Scientist: The target is a Cro/CI family transcriptional regulator from Alphaproteobacteria.

Target sequence: MRRRNMDLRLVVGANIRALREARGVPQDELAHVAEIHPTYLSGIENGKRNISLRVLERLAAALVVSEAELVRRKNQ

Starting nanobody, numbered sequentially along the chain: ELQLVESGGGLVQAGGSLTVSCAASGRTSGIKLMGWSRQAPGKERELVAGITRRGYLLYADSVKGRFTISRDNAKNTLYLQMNSLKPEDTAMYYCAAVTYERGPSGAREFKLYWGQGTQVTVSG

Modelled complex:
């Protein structure tokens, strides 16, 4: 049975990690570009942080994607 | 306000080389990352190459080993040297810059800027 409503924090964290890894960017470099602490970014990528819209905007800009891309649910 | 102007696009034969440039002017001190994205007809815009403020280089897998991104800080100019060009590299190439600087409210804000694009067409 497939889960339809995965926690959005996990969705966003997975999308950020996937984009960062596809580009070969170290986590600490993304954190530096986005002006957030590396430990905080680690928590975001693992779905452990309830981030603000402002933080979402910063990460989308740092990854050169839309905020919509970061919140997009994957079909499985 | 930051302005980005691309140049150097054109028509080139498969296997050839071309360099595109992006001149940044205006408020450049807040730039955290500059890069190149491309958009082919019927496809979504994709990040191709980037360089962070600290000098870390990134490339899409499709261009690794063929494209080289570089930056001239004295001229505020970003370059993309494209070698071994293929027809599938045909696209509009857009310069992008990510900034973190004080906005109108006085608070620091992230912004993503785009140039107008320069067309690269690879025939053959």
């Amino acid at each position: 049975m497939r889960r339809r409503n995965m926690d959005l924090r996990l969705v966003v964290g997975a999308n950020i990690r996937a984009l960062r890894e596809a580009r070969g960017v170290p986590q600490d470099e993304l954190a530096h570009v986005a002006e957030i602490h590396p430990t905080y970014l680690s928590g975001i990528e693992n779905g452990k942080r309830n981030i603000s819209l402002r933080v979402l905007e910063r990460l989308a800009a740092a990854l050169v994607v839309s905020e919509a891309e970061l919140v997009r649910r994957k079909n499985q | 306000e930051l302005q980005l102007v691309e140049s150097g696009g054109g028509l080139v034969q498969a296997g050839g080389s071309l360099t595109v440039s992006c001149a940044a002017s205006g408020r450049t001190s807040g730039i955290k990352l500059m890069g190149w994205s491309r958009q082919a007809p019927g496809k979504e815009r994709e990040l191709v190459a980037g360089i962070t403020r600290r000098g870390y280089l990134l490339y899409a897998d499709s261009v690794k080993g063929r494209f080289t991104i570089s930056r001239d800080n004295a001229k505020n100019t970003l370059y993309l040297q494209m070698n071994s060009l293929k027809p599938e590299d045909t696209a509009m190439y857009y310069c992008a810059a990510v900034t973190y600087e004080r906005g109108p409210s006085g608070a620091r804000e992230f912004k993503l800027y785009w140039g107008q694009g320069t067309q690269v067409t690879v025939s053959g």

Colleague: All structures and binding changes here are computational predictions, not experimental observations.

Scientist: What does T52I do in the nanobody's CDR2?

Colleague: It is predicted to impair binding severely. Threonine hydrogen-bonds to target E29 and touches V33. Isoleucine touches target V25 and V33 but has no hydroxyl for that bond, which probably explains the loss.

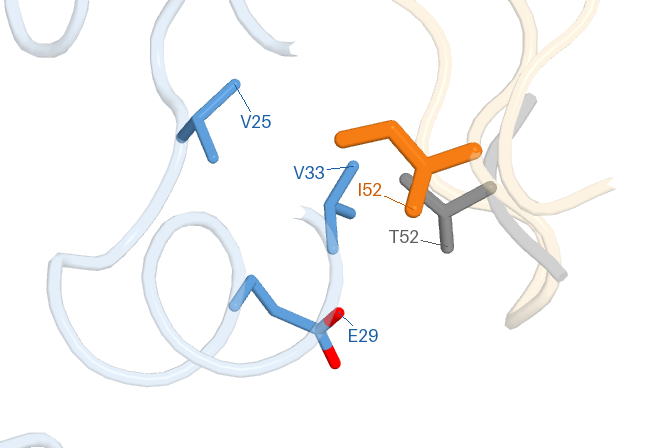
T52I beside target V25, E29 and V33, with the old side chain gray, the new one orange and target residues blue. Dashes in these pictures mark polar contacts in a single prediction; the text goes by what most predictions agree on, which may be fewer bonds.

Scientist: And Y56A, in the same loop?

Colleague: Computed binding is about unchanged. Alanine still touches target E29 but loses P26 and the hydrogen bond to the G24 backbone. A new salt bridge from binder R54 to target D28 may compensate. The starting design remains the baseline.

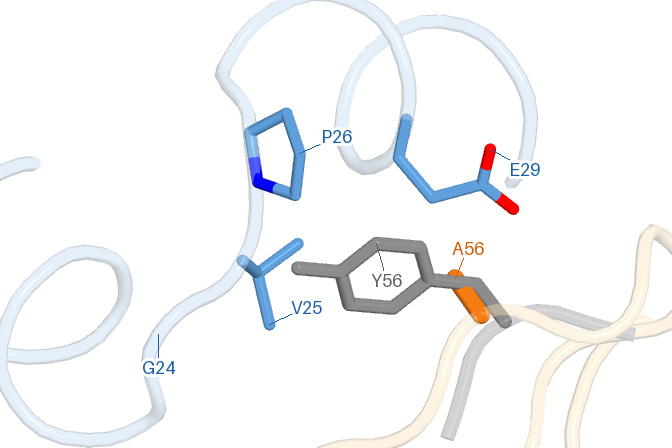
Y56A beside target G24, V25, P26 and E29.

Scientist: What about L112Y in CDR3?

Colleague: The calculation strongly disfavors it. Leucine rests against target V64, whereas tyrosine meets A61 instead, and the binder's framework W114 also loses target V64. The larger ring seems to disrupt a small hydrophobic cluster.

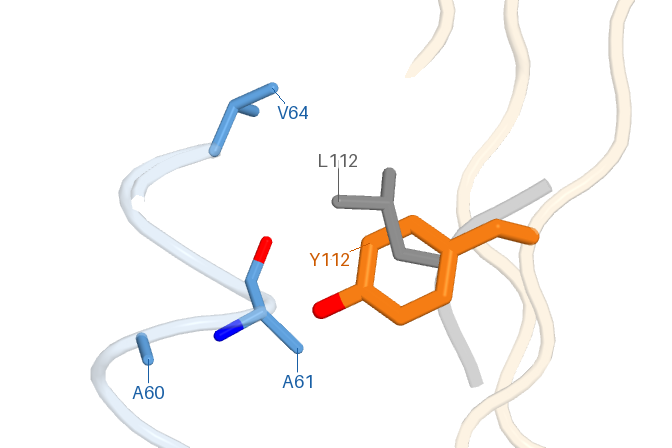
L112Y near target A60, A61 and V64.

Scientist: How does L58Y/R108E fare?

Colleague: It is predicted to improve binding and becomes the baseline. In CDR2, position 58 shifts its contact from target V25 to R23. In CDR3, E108 keeps a backbone hydrogen bond to target R54 and adds a salt bridge to target R58. An acid plausibly suits these arginines better, though either substitution could be responsible.

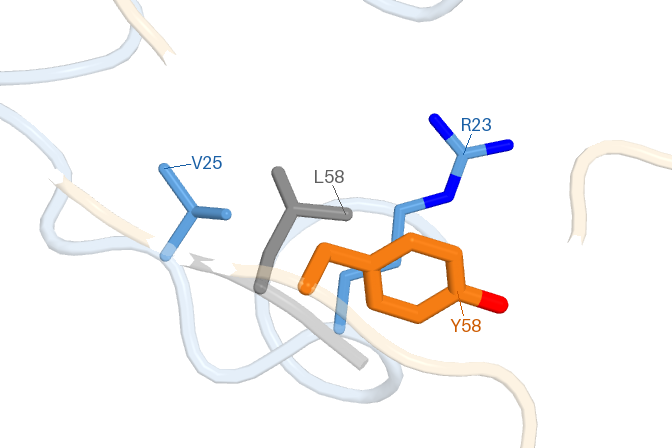
L58Y beside target R23 and V25.

Scientist: From there, what does T52N/R54Y do?

Colleague: Computed binding drops sharply. In the baseline, binder T52 hydrogen-bonds to target E29, and binder R54 forms salt bridges with target D28 and E29. The variant cannot be placed reliably on the target, so disruption at this acidic patch is only an inference.

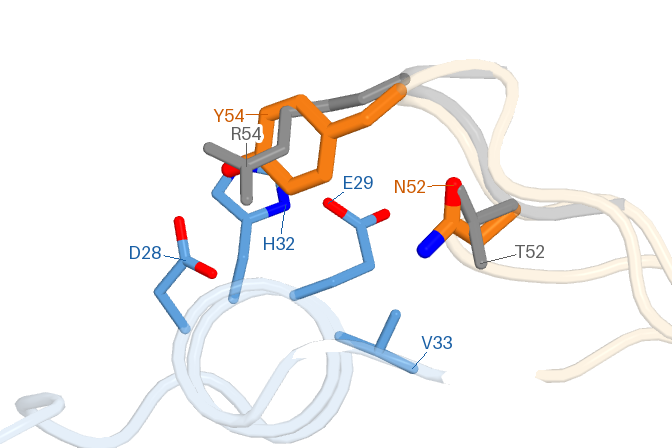
T52N/R54Y laid onto the earlier design's pose, near target D28, E29, H32 and V33.

Scientist: And T52S/L112P?

Colleague: It is a much poorer predicted binder. Serine keeps the bond to target E29 but, lacking threonine's methyl, loses V33. Proline gives up leucine's contacts with target A61 and V64, and binder K32 loses target H32. Reduced nonpolar contact at both sites may contribute.

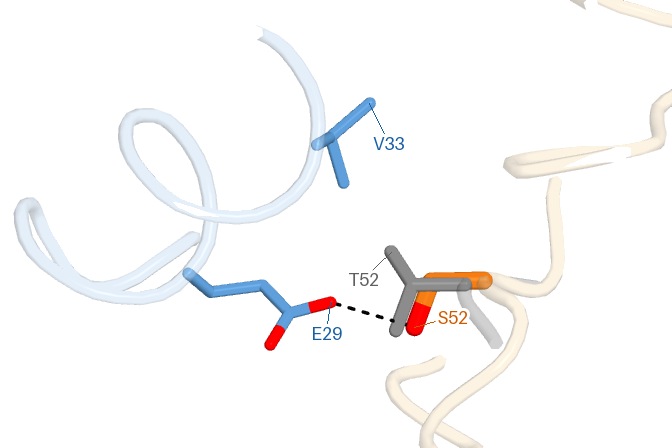
T52S beside target E29 and V33.

Scientist: What happens with Y58W/Y100E?

Colleague: It underperforms badly in silico. Tryptophan keeps target R23 and adds V25, but in CDR3 an acid replaces the ring lying against target E35, so repulsion is a likely cost. Binder K32 also loses target H32 and V33.

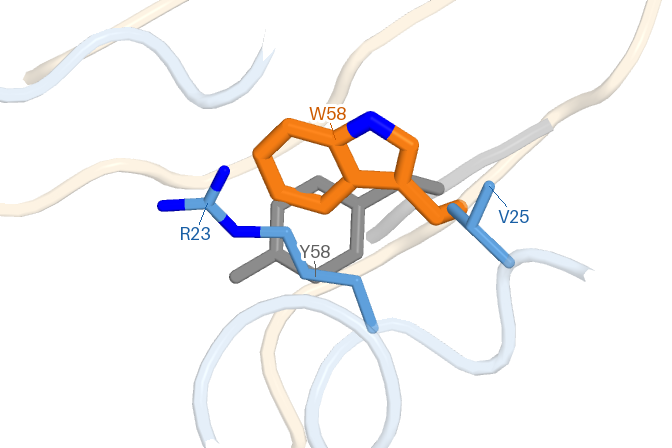
Y58W beside target R23 and V25.

Scientist: How about R53Y/F110Q?

Colleague: Computed binding goes down. Binder R53 only grazes target H32, and tyrosine finds no lasting partner. In CDR3, glutamine hydrogen-bonds to the target's R58 backbone but loses phenylalanine's contacts with V33 and A61. That may be a poor trade, although the substitutions' effects cannot be separated.

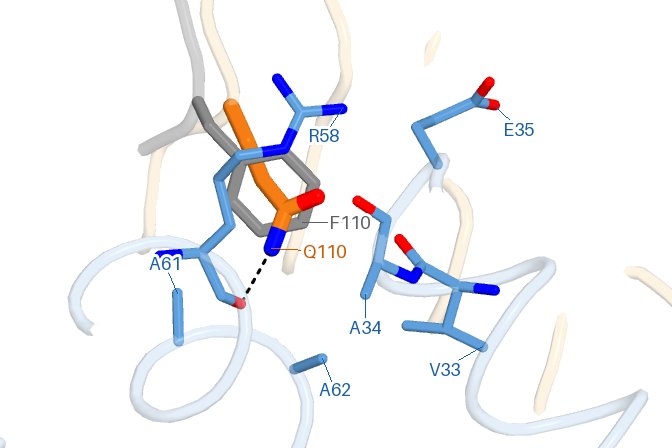
F110Q among target V33, A34, R58 and A61.

Scientist: What does V98Y/L112Y do in CDR3?

Colleague: The calculation disfavors it. Y98 keeps target A61 and adds V33 and A62, but Y112 again loses target V64, and binder F110 loses target V33 and A61. The added rings may crowd their neighbor.

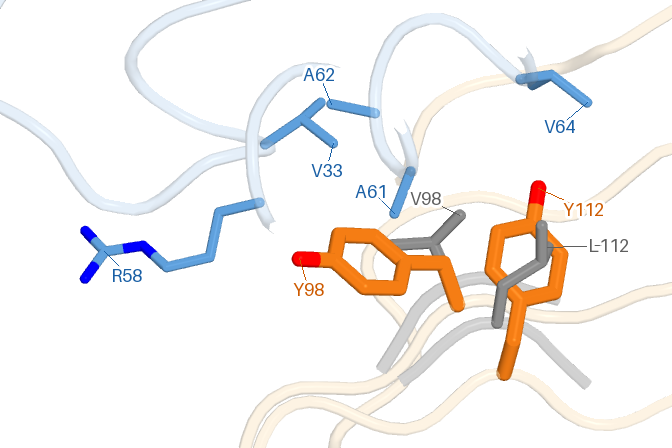
V98Y/L112Y near target V33, A61, A62 and V64.

Scientist: And R54S/F110D?

Colleague: It is predicted to impair binding greatly. It removes the arginine that pairs with target D28 and E29, and puts an acid where a ring met target V33, A34, R58 and A61. Both look costly, but there is no dependable model of the new contacts.

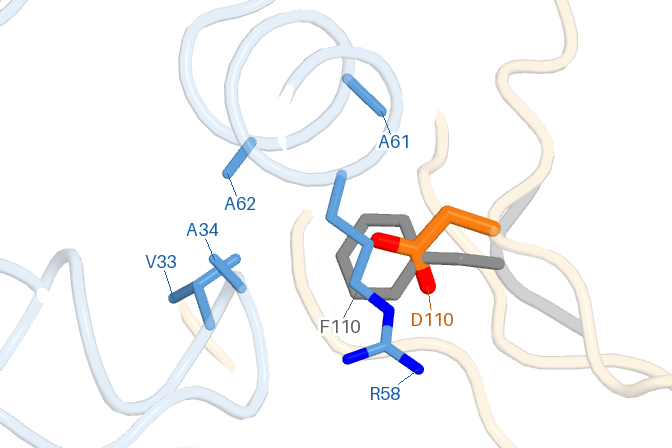
F110D among target V33, A34, R58 and A61.

Scientist: What about Y56F?

Colleague: Computed binding goes up, and F56 joins the baseline. In the preceding baseline, tyrosine touches target P26 and E29 without a hydrogen bond. Phenylalanine keeps both and adds G24 and V25, so removing the hydroxyl apparently lets the ring settle against this target loop.

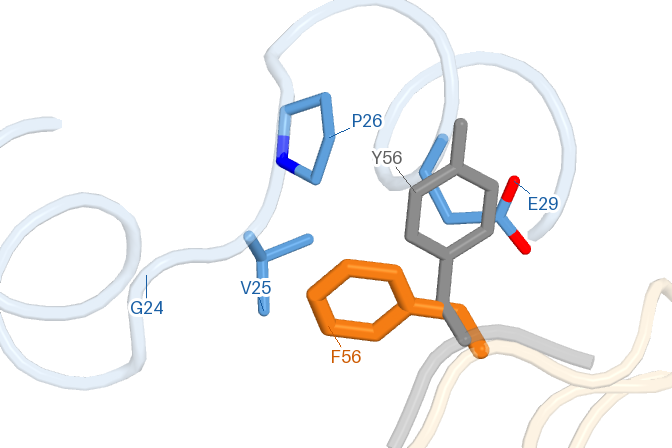
Y56F beside target G24, V25, P26 and E29.

Scientist: How does K32F/L33M in CDR1 do?

Colleague: It is strongly disfavored by the calculation. Phenylalanine still touches target H32, V33 and E35, but loses lysine's salt bridge to E35 and hydrogen bond to the H32 backbone. Methionine makes firmer contact with target V33 and V64, which seemingly cannot make up for those polar bonds.

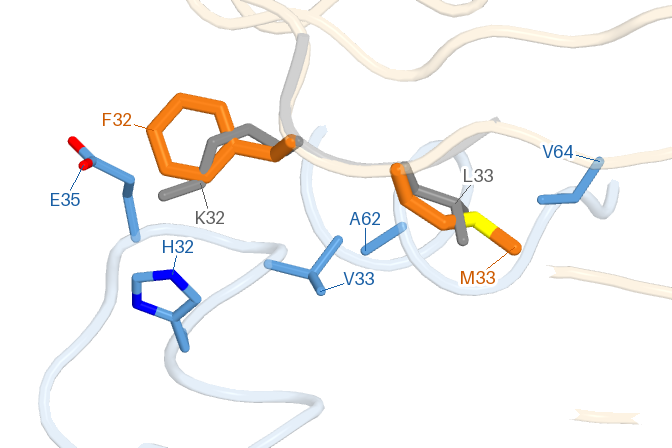
K32F/L33M near target H32, V33, E35 and V64.

Scientist: And K32Q/R54S?

Colleague: This variant is a poorer predicted binder. Glutamine only brushes lysine's partners, and serine offers a hydrogen bond to target E29. The salt bridges to target D28, E29 and E35 are gone, suggesting that neutral polar groups are inadequate replacements for the positive charges.

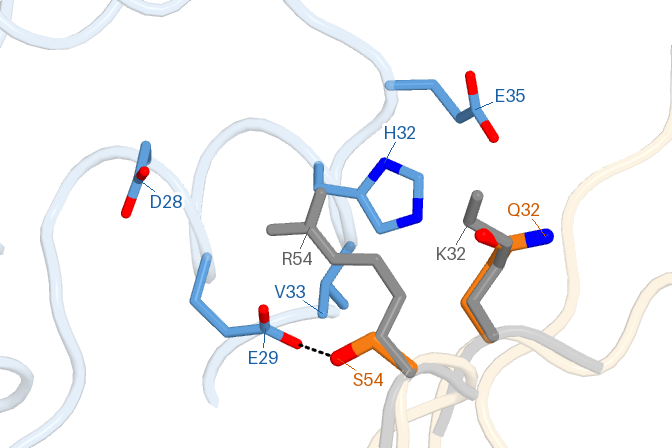
K32Q/R54S near target D28, E29, H32 and E35.

Scientist: What comes of Y58T/F110Y?

Colleague: It performs about the same in silico, so the baseline stays. Threonine replaces ring contact with target R23 by a hydrogen bond to its backbone. Y110 keeps target A34 and R58 but loses V33 and E35. Gains and losses may cancel.

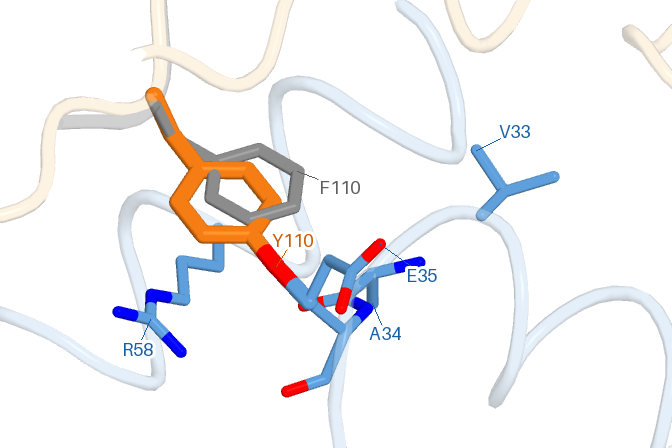
F110Y among target V33, A34, E35 and R58.

Scientist: And R54T/F110E?

Colleague: Computed binding falls steeply. Threonine hydrogen-bonds to target E29 but cannot form arginine's salt bridges. E110 keeps only target A34 and R58, while binder E108 loses its salt bridge to that arginine. Lost charge pairing and lost nonpolar contact probably both matter.

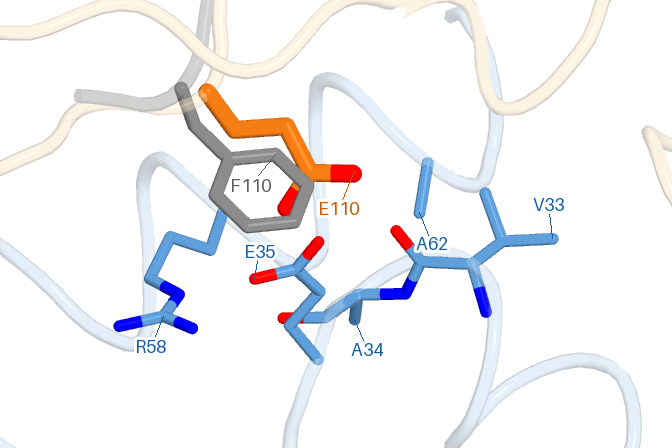
F110E among target V33, A34, E35 and R58.

Scientist: What does F56Y/E108R do?

Colleague: It underperforms by a wide margin in silico. Both positions return to their starting residues. Tyrosine hydrogen-bonds to the target's G24 backbone but covers less of that loop. Arginine loses glutamate's bonds to target R54 and R58, perhaps through repulsion.

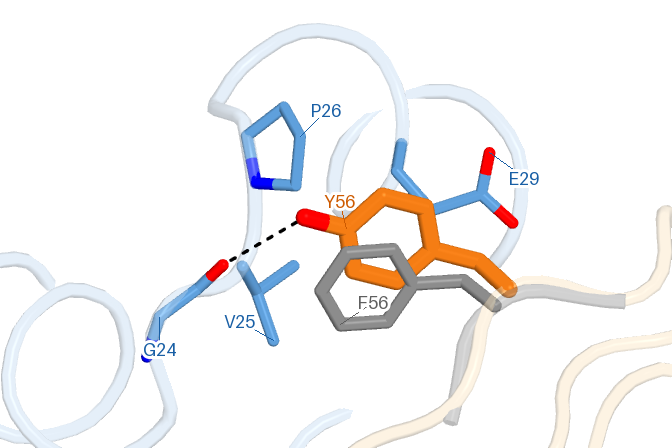
F56Y beside target G24, V25, P26 and E29.

Scientist: How about Y58F/F110L?

Colleague: The calculation favors it, and it becomes the baseline. F58 touches target V25 as well as R23. L110 keeps target A34 and R58 and exchanges V33 and E35 for A61 and A62. Binder E108 trades its salt bridge with target R58 for a backbone hydrogen bond. A better nonpolar fit at either substituted site could explain the gain.

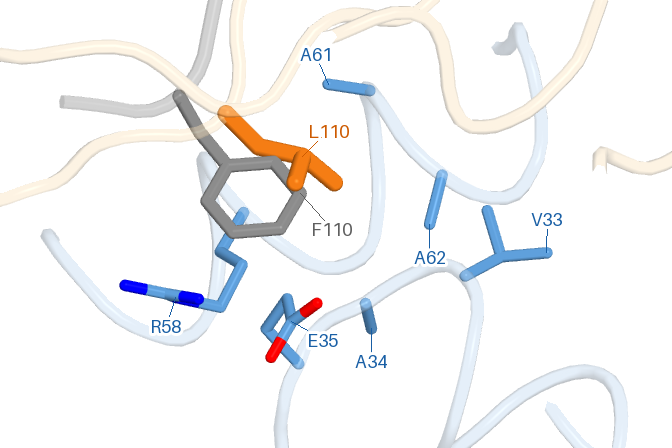
F110L among target A34, R58, A61 and A62.

Scientist: What happens with L33N/Y100H?

Colleague: It is a far poorer predicted binder. Asparagine gives up target V33 for a hydrogen bond to the A62 backbone, and histidine stays against target E35 and adds a hydrogen bond. Binder L47 loses target V64, and binder L110 loses target A62. The new bonds apparently do not repay the disturbed hydrophobic contacts.

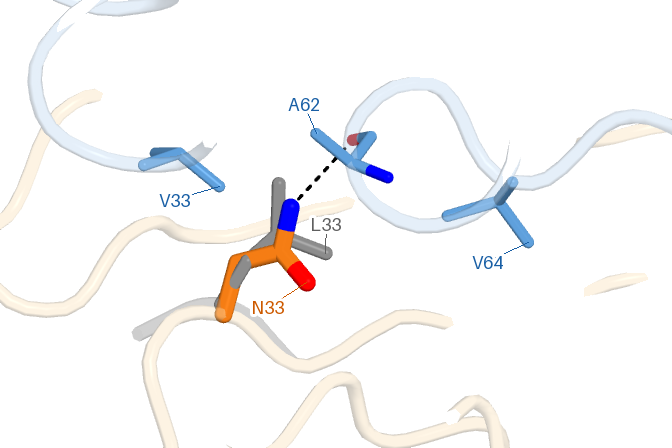
L33N near target V33, A62 and V64.

Scientist: And K32R/L33D?

Colleague: It is predicted to impair binding heavily. Arginine keeps the salt bridge to target E35 but loses H32 and V33. Aspartate only skims target V33 and A62, and a charge beside these nonpolar residues is probably costly.

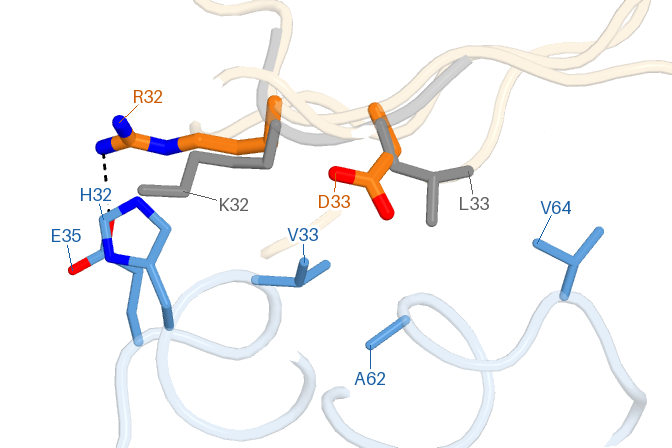
K32R/L33D near target H32, V33, E35 and A62.

Scientist: Which design is best overall?

Colleague: The one carrying Y56F/L58F/R108E/F110L, a far better predicted binder than the start, with a confidently modelled interface.

Its sequence: ELQLVESGGGLVQAGGSLTVSCAASGRTSGIKLMGWSRQAPGKERELVAGITRRGFLFYADSVKGRFTISRDNAKNTLYLQMNSLKPEDTAMYYCAAVTYERGPSGAEELKLYWGQGTQVTVSG

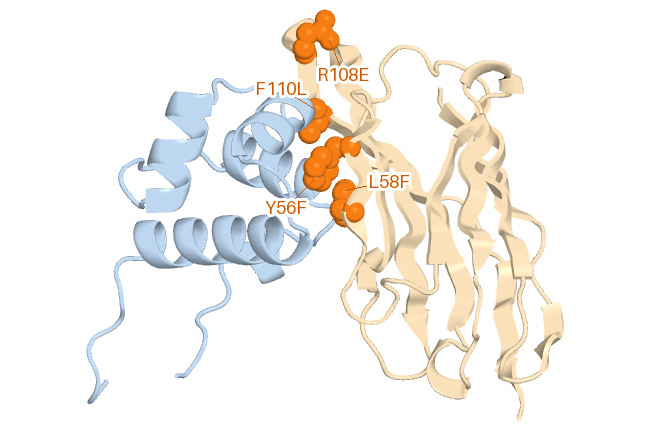
The final complex, with the target pale blue, the binder pale orange and the side chains of Y56F/L58F/R108E/F110L as orange spheres.

Scientist: So what does this target want from a binder?

Colleague: The predictions favor matched charges around a nonpolar center. Binder K32 pairs with target E35 and bonds to the H32 backbone, binder R54 pairs with target D28 and E29, and binder T52 offers target E29 a hydroxyl while touching V33. Near the target's R54 and R58, the favored designs carry glutamate at binder position 108.

They also carry phenylalanines at 56 and 58 against the target's R23 to P26 stretch, and leucines at 33, 110 and 112 against the patch formed by target V33, A34, A61, A62 and V64.

The calculation disfavors variants that remove the charges at binder 32 and 54 or the hydroxyl at 52, put acids at 33, 100 or 110, or place tyrosine or proline at 112. Extra hydrogen bonds generally do not rescue lost nonpolar contact. Most of these preferences come from paired substitutions, so the firmest are those isolated in the predictions: threonine over isoleucine at 52, phenylalanine over tyrosine at 56, and leucine over tyrosine at 112.